Designing a minibinder against pullulanase

The target is a pullulanase from Alteromonadales, or possibly one domain of it. The site addressed here is made of strands and loops, with a mix of hydrophobic, polar and charged side chains.

Target sequence: MKKLIFLTALFIGISSSNASEINPKDLIEIWGNSEDGGKTFWGYDQYFADGSLKSWGQIPETPVKYKLEGTYQVKHKFKLSSCLTISKTSHPEFIPTGTHWCDEIIKLNDKVFTFKSSNGKMTTLYRQNPK

Starting minibinder, 94 residues: MSDDDADRTPAERTADVVREMGLADDLSPEAAVDINIYIMRLVGRVLRGRFGPRYAEISPERFAEIADDFLRELPEILRRDPELLAALRARLGR

Predicted starting complex, target first:
């Protein structure tokens, strides 16, 4: 019970708290949704400095094109999170106005934005704007 | 086509199906949207296979009607297709 193994496991868990190294301003970008590791993109999420957000694309294998607008808010409590609220939607039948959720920011760097949904699902988006 | 839940979104209907099938206890709004998108993609693949080049003639509105009908039949489809059921369970973040 008092073995180093238990302390080592706690250190590994603690050292995983990378949220303090993530700069939320790096969200300001166009991010692409991809199923092939960033080679092709079916949809895009754009985060603006004023806290607004736009999302658009075409659902793969379908004729359904979508366009969303909303806001995001970064929260720094115990976890670094981005909380989104949809204010305008081309498809209220799928995503109604007022839809709200928070995602935990797991990775945010010069290439990728990885976030975790409340149900544990991980999603990685790809930075679109080279200089 | 019946619109039994005029105010209910496809995402909300999907959450009901997932709960009825015992696939998840609670389904967050973003997870419900994700599963519904997955279902629409399944419908799209089936329709492309069935109609071939004529698939391009299916309007987004007609597609949405077909997808909604598929969603209403989904519990029975899942009972007969364990591979699809496993894929849906994996998509729910398991």
């Amino acid at each position: 019970m008092k073995k180093l193994i238990f302390l080592t496991a706690l250190f590994i868990g603690i050292s995983s708290s990378n949220a303090s190294e993530i700069n939320p301003k790096d969200l300001i970008e166009i991010w692409g949704n991809s199923e092939d590791g960033g080679k092709t993109f079916w949809g895009y999420d754009q985060y603006f400095a004023d806290g607004s957000l736009k999302s658009w694309g075409q659902i793969p294998e379908t004729p359904v094109k979508y366009k969303l607008e909303g806001t995001y808010q970064v929260k720094h409590k115990f976890k670094l999170s981005s909380c989104l609220t949809i204010s305008k939607t081309s498809h209220p039948e799928f995503i109604p106005t007022g839809t709200h959720w928070c995602d935990e920011i797991i990775k945010l760097n010069d290439k990728v934005f990885t976030f975790k949904s409340s149900n544990g699902k991980m999603t990685t988006l790809y930075r679109q704007n080279p200089k | 086509m019946s619109d039994d839940d005029a105010d209910r979104t496809p995402a909300e209907r999907t959450a009901d199906v997932v709960r009825e099938m015992g696939l998840a206890d609670d389904l967050s709004p973003e997870a419900a949207v994700d599963i519904n998108i997955y279902i629409m993609r399944l419908v799209g693949r089936v329709l492309r296979g069935r109609f071939g080049p004529r698939y391009a003639e299916i309007s987004p509105e007609r597609f949405a009607e077909i997808a909604d009908d598929f969603l209403r039949e989904l519990p029975e489809i899942l009972r007969r297709d364990p591979e699809l059921l496993a894929a849906l369970r994996a998509r729910l973040g398991r």

All structures and outcomes here are predictions from a structural model, plausible but never checked by experiment. Each mutant makes one or more substitutions in the baseline, the best binder so far, and is compared with it.

Q: Binder Pro10 rests on target Glu93 and Phe94, while binder Phe63 covers target Thr62, Pro63 and Val64. What follows from p.Pro10Tyr with p.Phe63Ile?

A: The modelled interface deteriorates. The binder shifts, with Tyr10 making a backbone hydrogen bond to target Glu93 and Ile63 only grazing target Pro63. Binder Arg45 and Tyr55 also lose contacts with target Glu61. Isoleucine may cover the loop less well than a broad ring, but neither substitution is tested alone.

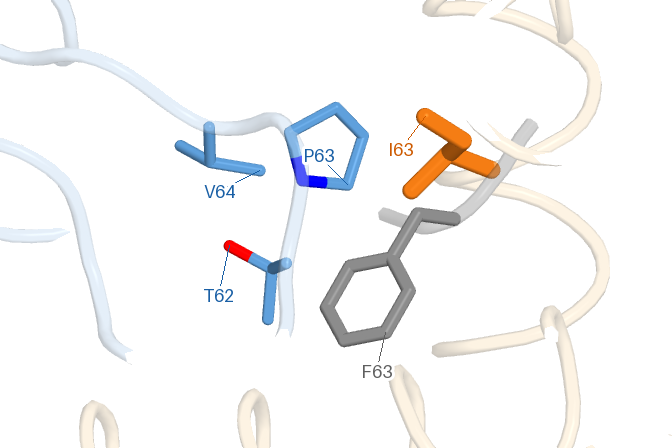
The p.Phe63Ile substitution, old side chain gray and new orange, with target Thr62, Pro63 and Val64 in blue. Throughout, dashed lines are the polar contacts of just the one model drawn; the text counts only contacts that most of the models share.

Q: Binder Thr9, in a loop, lies against target Glu93, and Gly44 in binder helix 2 brushes target Glu61. How does p.Thr9Asn with p.Gly44Lys fare?

A: The modelled interface deteriorates sharply, and the binder cannot be placed reliably. A long lysine may crowd the space that glycine leaves open, though the asparagine could also contribute.

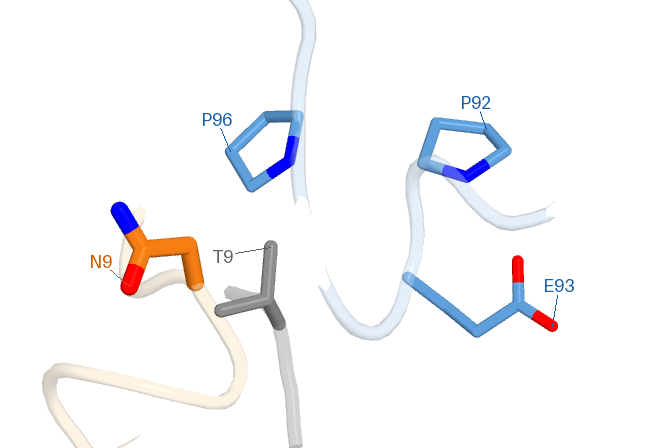
The p.Thr9Asn substitution, overlaid on the baseline pose, with target Pro92, Glu93 and Pro96.

Q: Ile37 in binder helix 2 sits against target Ile59. What does p.Ile37Met do?

A: It makes the modelled interface deteriorate. Methionine keeps the Ile59 contact and reaches target Trp42, but the binder moves. Compact, branched isoleucine probably seats the helix better than a longer, flexible chain.

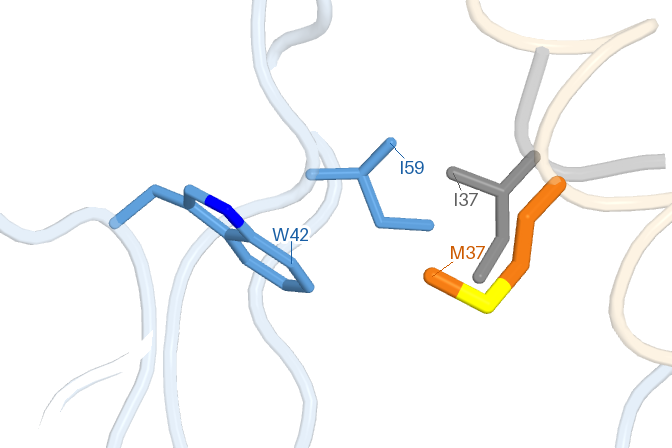
The p.Ile37Met substitution beside target Trp42 and Ile59.

Q: Neither Asp26, in a binder loop, nor Ala32, in helix 2, touches the target consistently. What comes of p.Asp26His with p.Ala32Leu?

A: The modelled interface improves, and both substitutions enter the baseline. Neither new residue makes a lasting target contact, so contacts do not explain the gain. An effect on the binder's own fold or charge is possible.

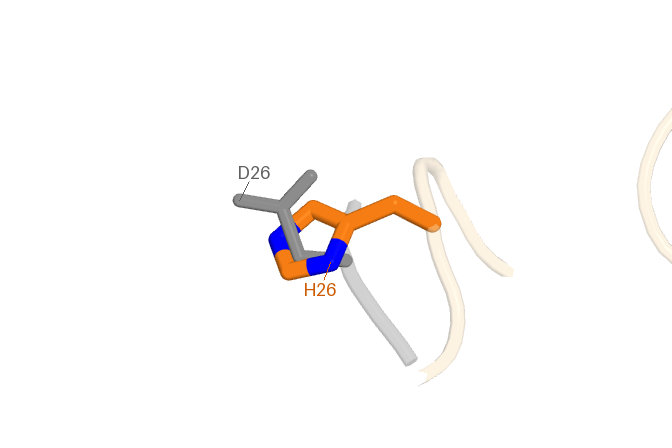
The p.Asp26His substitution, with no target residue near enough to draw.

Q: Asp34 in binder helix 2 forms a salt bridge with target Lys121. What happens with p.Asp34Arg?

A: The modelled interface deteriorates. Arginine hydrogen-bonds to target Ser117 and lies along Lys121, while binder Asn36 gains a hydrogen bond to the backbone of target Phe94. These gains probably cannot repay the exchange of an attractive charge pair for two positive charges.

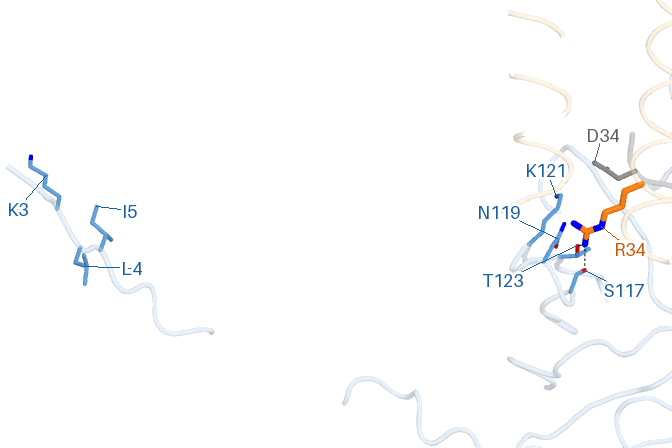
The p.Asp34Arg substitution among target residues including Ser117, Asn119 and Lys121.

Q: Farther along that helix, binder Arg45 leans on target Glu61 and forms a salt bridge with it. What is the effect of p.Arg45His?

A: This mutant's modelled interface deteriorates. Histidine scarcely reaches Glu61, although binder Met40 and Arg48 gain contacts with target Val64 and the Glu61 backbone, respectively. Being shorter and mostly uncharged, histidine is likely a poor replacement in the salt bridge.

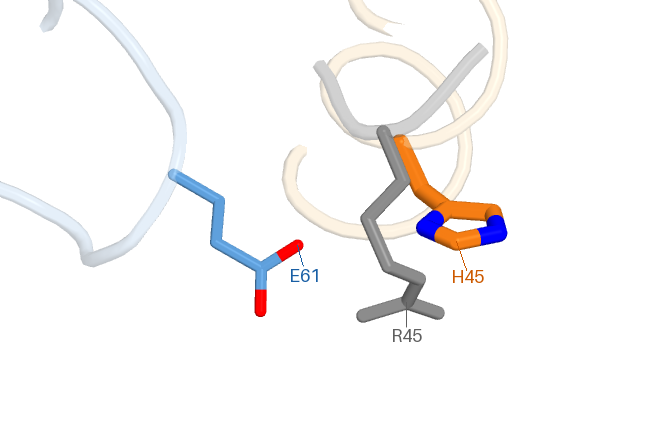
The p.Arg45His substitution next to target Glu61.

Q: Binder Met40 touches target Ile59 and Phe94, and binder Phe63 lies over the target loop from Thr62 to Val64. Where does p.Met40Phe with p.Phe63Arg lead?

A: To a large deterioration of the modelled interface, with no dependable binding pose. A rigid ring may not fit where methionine bends, and arginine brings charge to a largely nonpolar patch. Either could be responsible.

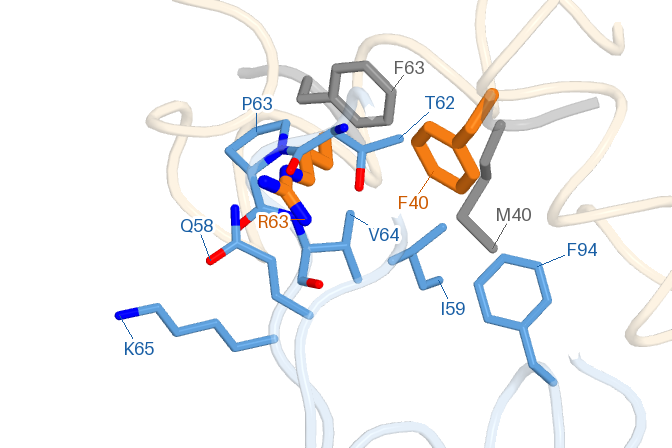
The p.Met40Phe and p.Phe63Arg substitutions, overlaid on the baseline pose, near target Ile59, Thr62, Pro63, Val64 and Phe94.

Q: Arg41 in binder helix 2 forms salt bridges with target Glu35 and Glu61 and rests on Ile59 and Pro60. How does the design respond to p.Arg41Leu?

A: The modelled interface deteriorates greatly, and the binder's placement becomes uncertain. Leucine is hydrophobic, like arginine's stem, but cannot pair with either glutamate, which probably accounts for part of the loss.

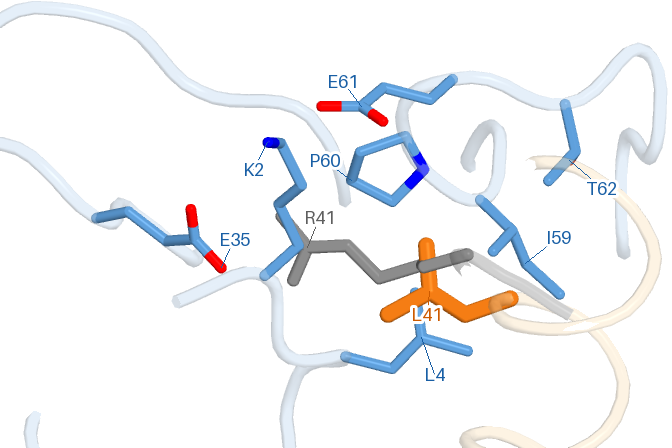
The p.Arg41Leu substitution with target Glu35, Ile59, Pro60 and Glu61.

Q: Take binder Arg41 again, between those glutamates, and binder Phe63, on target Thr62 to Val64. What about p.Arg41Trp with p.Phe63Ser?

A: Deterioration of the modelled interface is severe, and no convincing pose emerges. Tryptophan has bulk without charge, and serine offers little nonpolar surface, so two neighbouring sets of contacts may fail together.

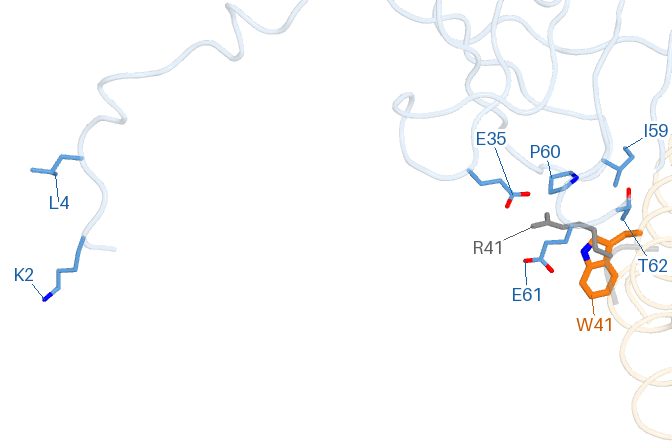
The p.Arg41Trp substitution facing target Glu35, Ile59, Pro60 and Glu61.

Q: Ser28, in a binder loop, just reaches target Ser118, and binder Asp34 pairs with target Lys121. What results from p.Ser28Leu with p.Asp34Trp?

A: The modelled interface deteriorates badly, leaving no trustworthy pose. Replacing the lysine's acidic partner with a bulky ring is a plausible cause, but the leucine's share is unknown.

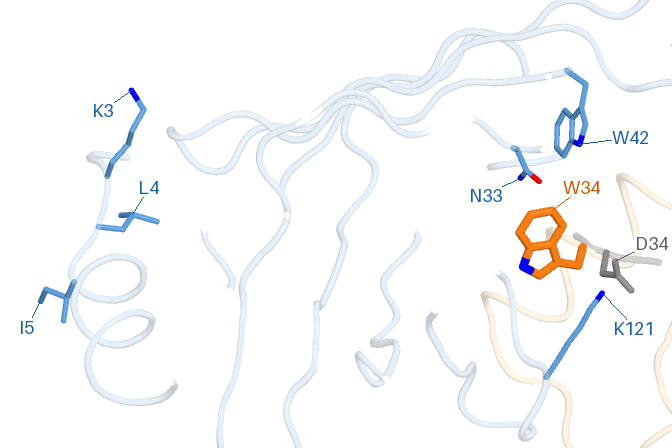
The p.Asp34Trp substitution among target residues including Asn33, Trp42 and Lys121.

Q: Binder loop residue Ser59 grazes target Pro63, and Arg91 in binder helix 5 sits near target Lys121, another positive charge. What do p.Ser59Tyr and p.Arg91Ala do together?

A: They make the modelled interface deteriorate steeply. The tyrosine finds no stable partner, and the alanine hardly meets Lys121. Binder Tyr55 and Ala56 gain contact with target Pro63, and binder Asn36 bonds to the backbone of target Phe94. With a repulsion apparently removed and contacts added, the loss has no clear explanation at the interface.

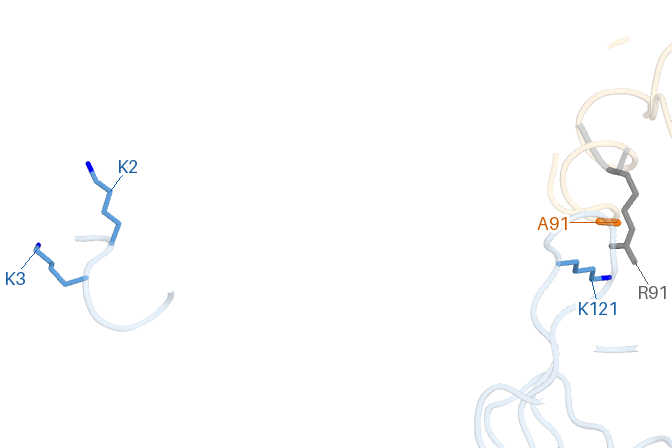
The p.Arg91Ala substitution with target Lys2, Lys3 and Lys121.

Q: Binder Arg41 still bridges target Glu35 and Glu61 while lying on Ile59 and Pro60. How does p.Arg41Ile turn out?

A: The modelled interface deteriorates, though less than with leucine. Isoleucine keeps the nonpolar contacts but loses both salt bridges, and binder Thr9 and Arg48 no longer rest on target Glu93 and Glu61, respectively. The comparison suggests that shape affects how much survives once the charge is gone.

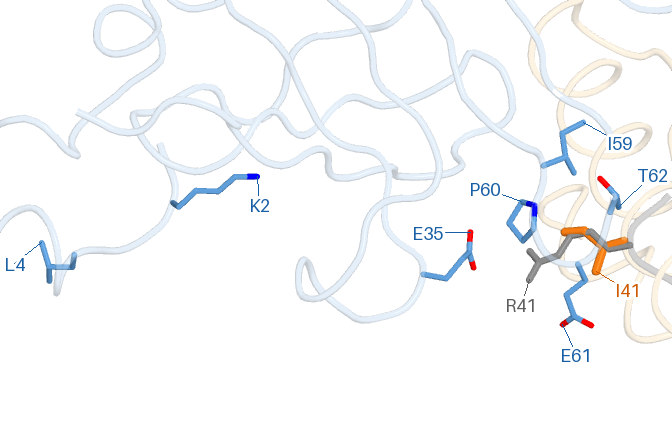
The p.Arg41Ile substitution beside target Glu35, Ile59, Pro60 and Glu61.

Q: Pro10 in binder helix 1 contacts target Glu93 and Phe94, whereas Leu85 in binder helix 5 has no regular target contact. What follows from p.Pro10Phe with p.Leu85Arg?

A: The modelled interface improves, and the baseline takes up both. Binder Phe10 lies against target Phe94, which binder Asn36 no longer touches, and the new arginine has no lasting target partner. Pairing two aromatic rings may help, but neither substitution can be credited alone. Tyrosine, also aromatic, appeared here in a poorer mutant, where its hydroxyl or the accompanying p.Phe63Ile may have made the difference.

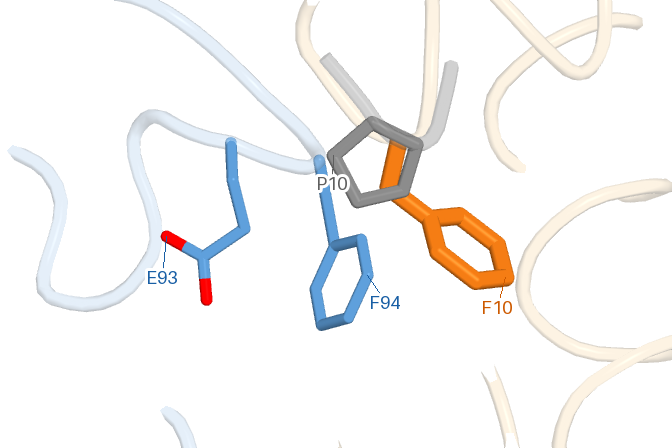
The p.Pro10Phe substitution with target Glu93 and Phe94.

Q: Phe51 in binder helix 2 makes no persistent contact with the target. What does p.Phe51Leu bring?

A: An improvement in the modelled interface, so this mutant becomes the baseline. Leucine has no persistent target contact either, leaving the gain unexplained by contacts. It may alter how the binder's helices fit together.

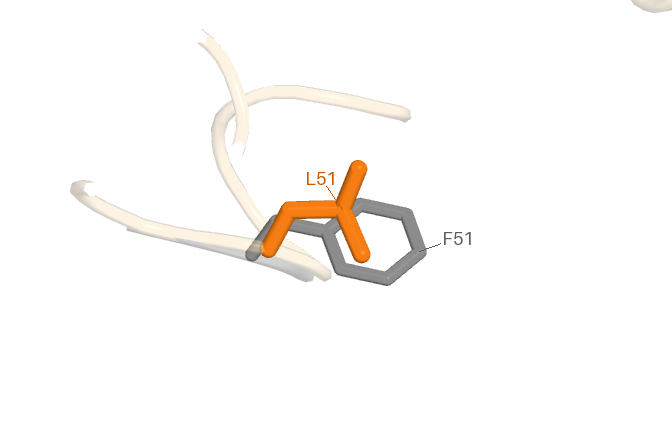
The p.Phe51Leu substitution, with no target residue within drawing range.

Q: Binder Met40 rests on target Ile59 and Phe94, next to binder Arg41 and its bridges to target Glu35 and Glu61. What happens under p.Met40Gln with p.Arg41Glu?

A: The modelled interface deteriorates drastically, and no pose can be assigned with confidence. The new glutamate would probably repel both target glutamates, while glutamine puts a polar group on a hydrophobic patch. Their effects cannot be separated here.

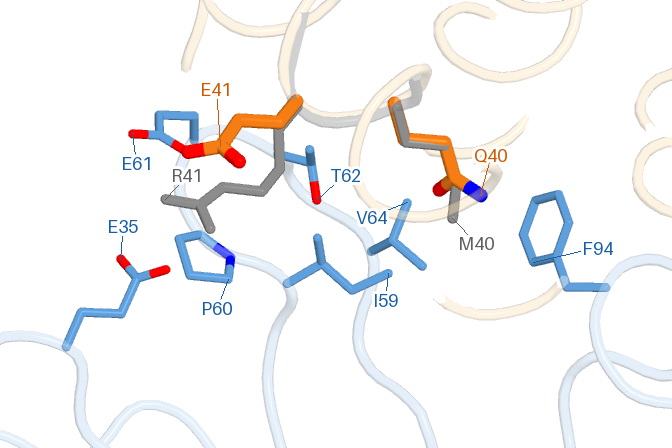
The p.Arg41Glu and p.Met40Gln substitutions, overlaid on the baseline pose, near target Glu35, Ile59, Glu61 and Phe94.

Q: Tyr55 in binder helix 3 hydrogen-bonds to the backbone of target Glu61, and Leu92 in binder helix 5 skims target Asn119. How does p.Tyr55Gln with p.Leu92Phe fare?

A: Here the modelled interface deteriorates. Glutamine preserves the hydrogen bond, binder Phe92 makes no stable target contact, and binder Phe10 gains one with target Glu93. These changes explain little, though the lost tyrosine ring or the added bulk in helix 5 might matter.

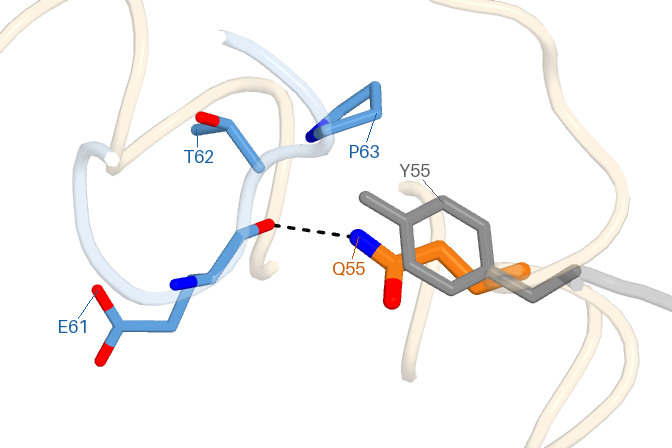
The p.Tyr55Gln substitution alongside target Glu61, Thr62 and Pro63.

Q: Binder Met40 spans target Ile59 and Phe94, and one helical turn away binder Gly44 lightly meets target Glu61. What comes of p.Met40Leu with p.Gly44Tyr?

A: The modelled interface deteriorates by a wide margin. Leucine keeps Phe94 but trades Ile59 for target Val64, and tyrosine settles on target Thr62, Pro63 and Val64. Binder Asn36 and Arg48 gain hydrogen bonds to the target backbone, yet binder Arg45 and Tyr55 lose contacts with target Glu61, and binder Phe63 loses target Thr62. The new ring may displace its neighbours, although leucine could share the blame.

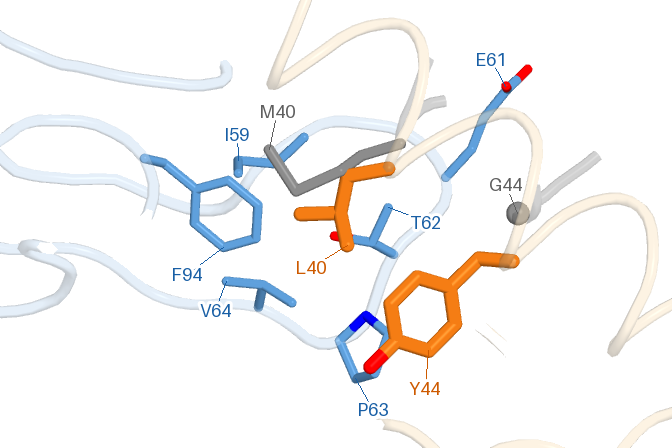
The p.Met40Leu and p.Gly44Tyr substitutions with target Ile59, Glu61, Thr62, Pro63, Val64 and Phe94.

The best design carries p.Pro10Phe, p.Asp26His, p.Ala32Leu, p.Phe51Leu and p.Leu85Arg. Its modelled interface is greatly improved over the start and is predicted with confidence.

Final sequence: MSDDDADRTFAERTADVVREMGLADHLSPEALVDINIYIMRLVGRVLRGRLGPRYAEISPERFAEIADDFLRELPEILRRDPELRAALRARLGR

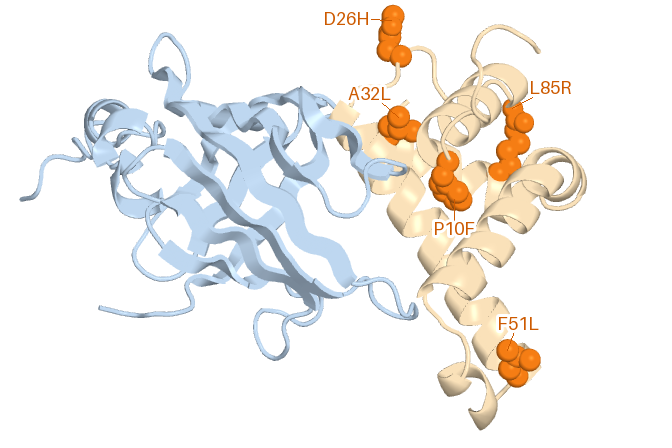
The whole final complex, target pale blue and binder pale orange, with side chains that differ from the start as orange spheres.

The predictions favor a binder whose helix 2 matches both the charges and the hydrophobic surface of this site. Binder Arg41 pairs with target Glu35 and Glu61, binder Arg45 with target Glu61, and binder Asp34 with target Lys121. Between them, medium-sized nonpolar side chains at binder Val33, Ile37 and Met40 cover target Ile95, Ile59 and Phe94. Binder Glu30 hydrogen-bonds to target Ser118, though it, like Val33, is never varied.

Around that helix, the favored design uses aromatic residues: binder Phe10 on target Phe94, binder Phe63 on target Thr62 to Val64, and binder Tyr55 bonded to the backbone of target Glu61. The evidence for these, and for Met40, comes only from paired substitutions.

The predictions argue against removing or reversing the salt-bridging charges, lengthening binder Ile37 to methionine and, more tentatively, putting bulk at binder Gly44. Extra contacts do not reliably improve the modelled interface, and most of the retained substitutions make no steady target contact, so positions outside the interface deserve attention too.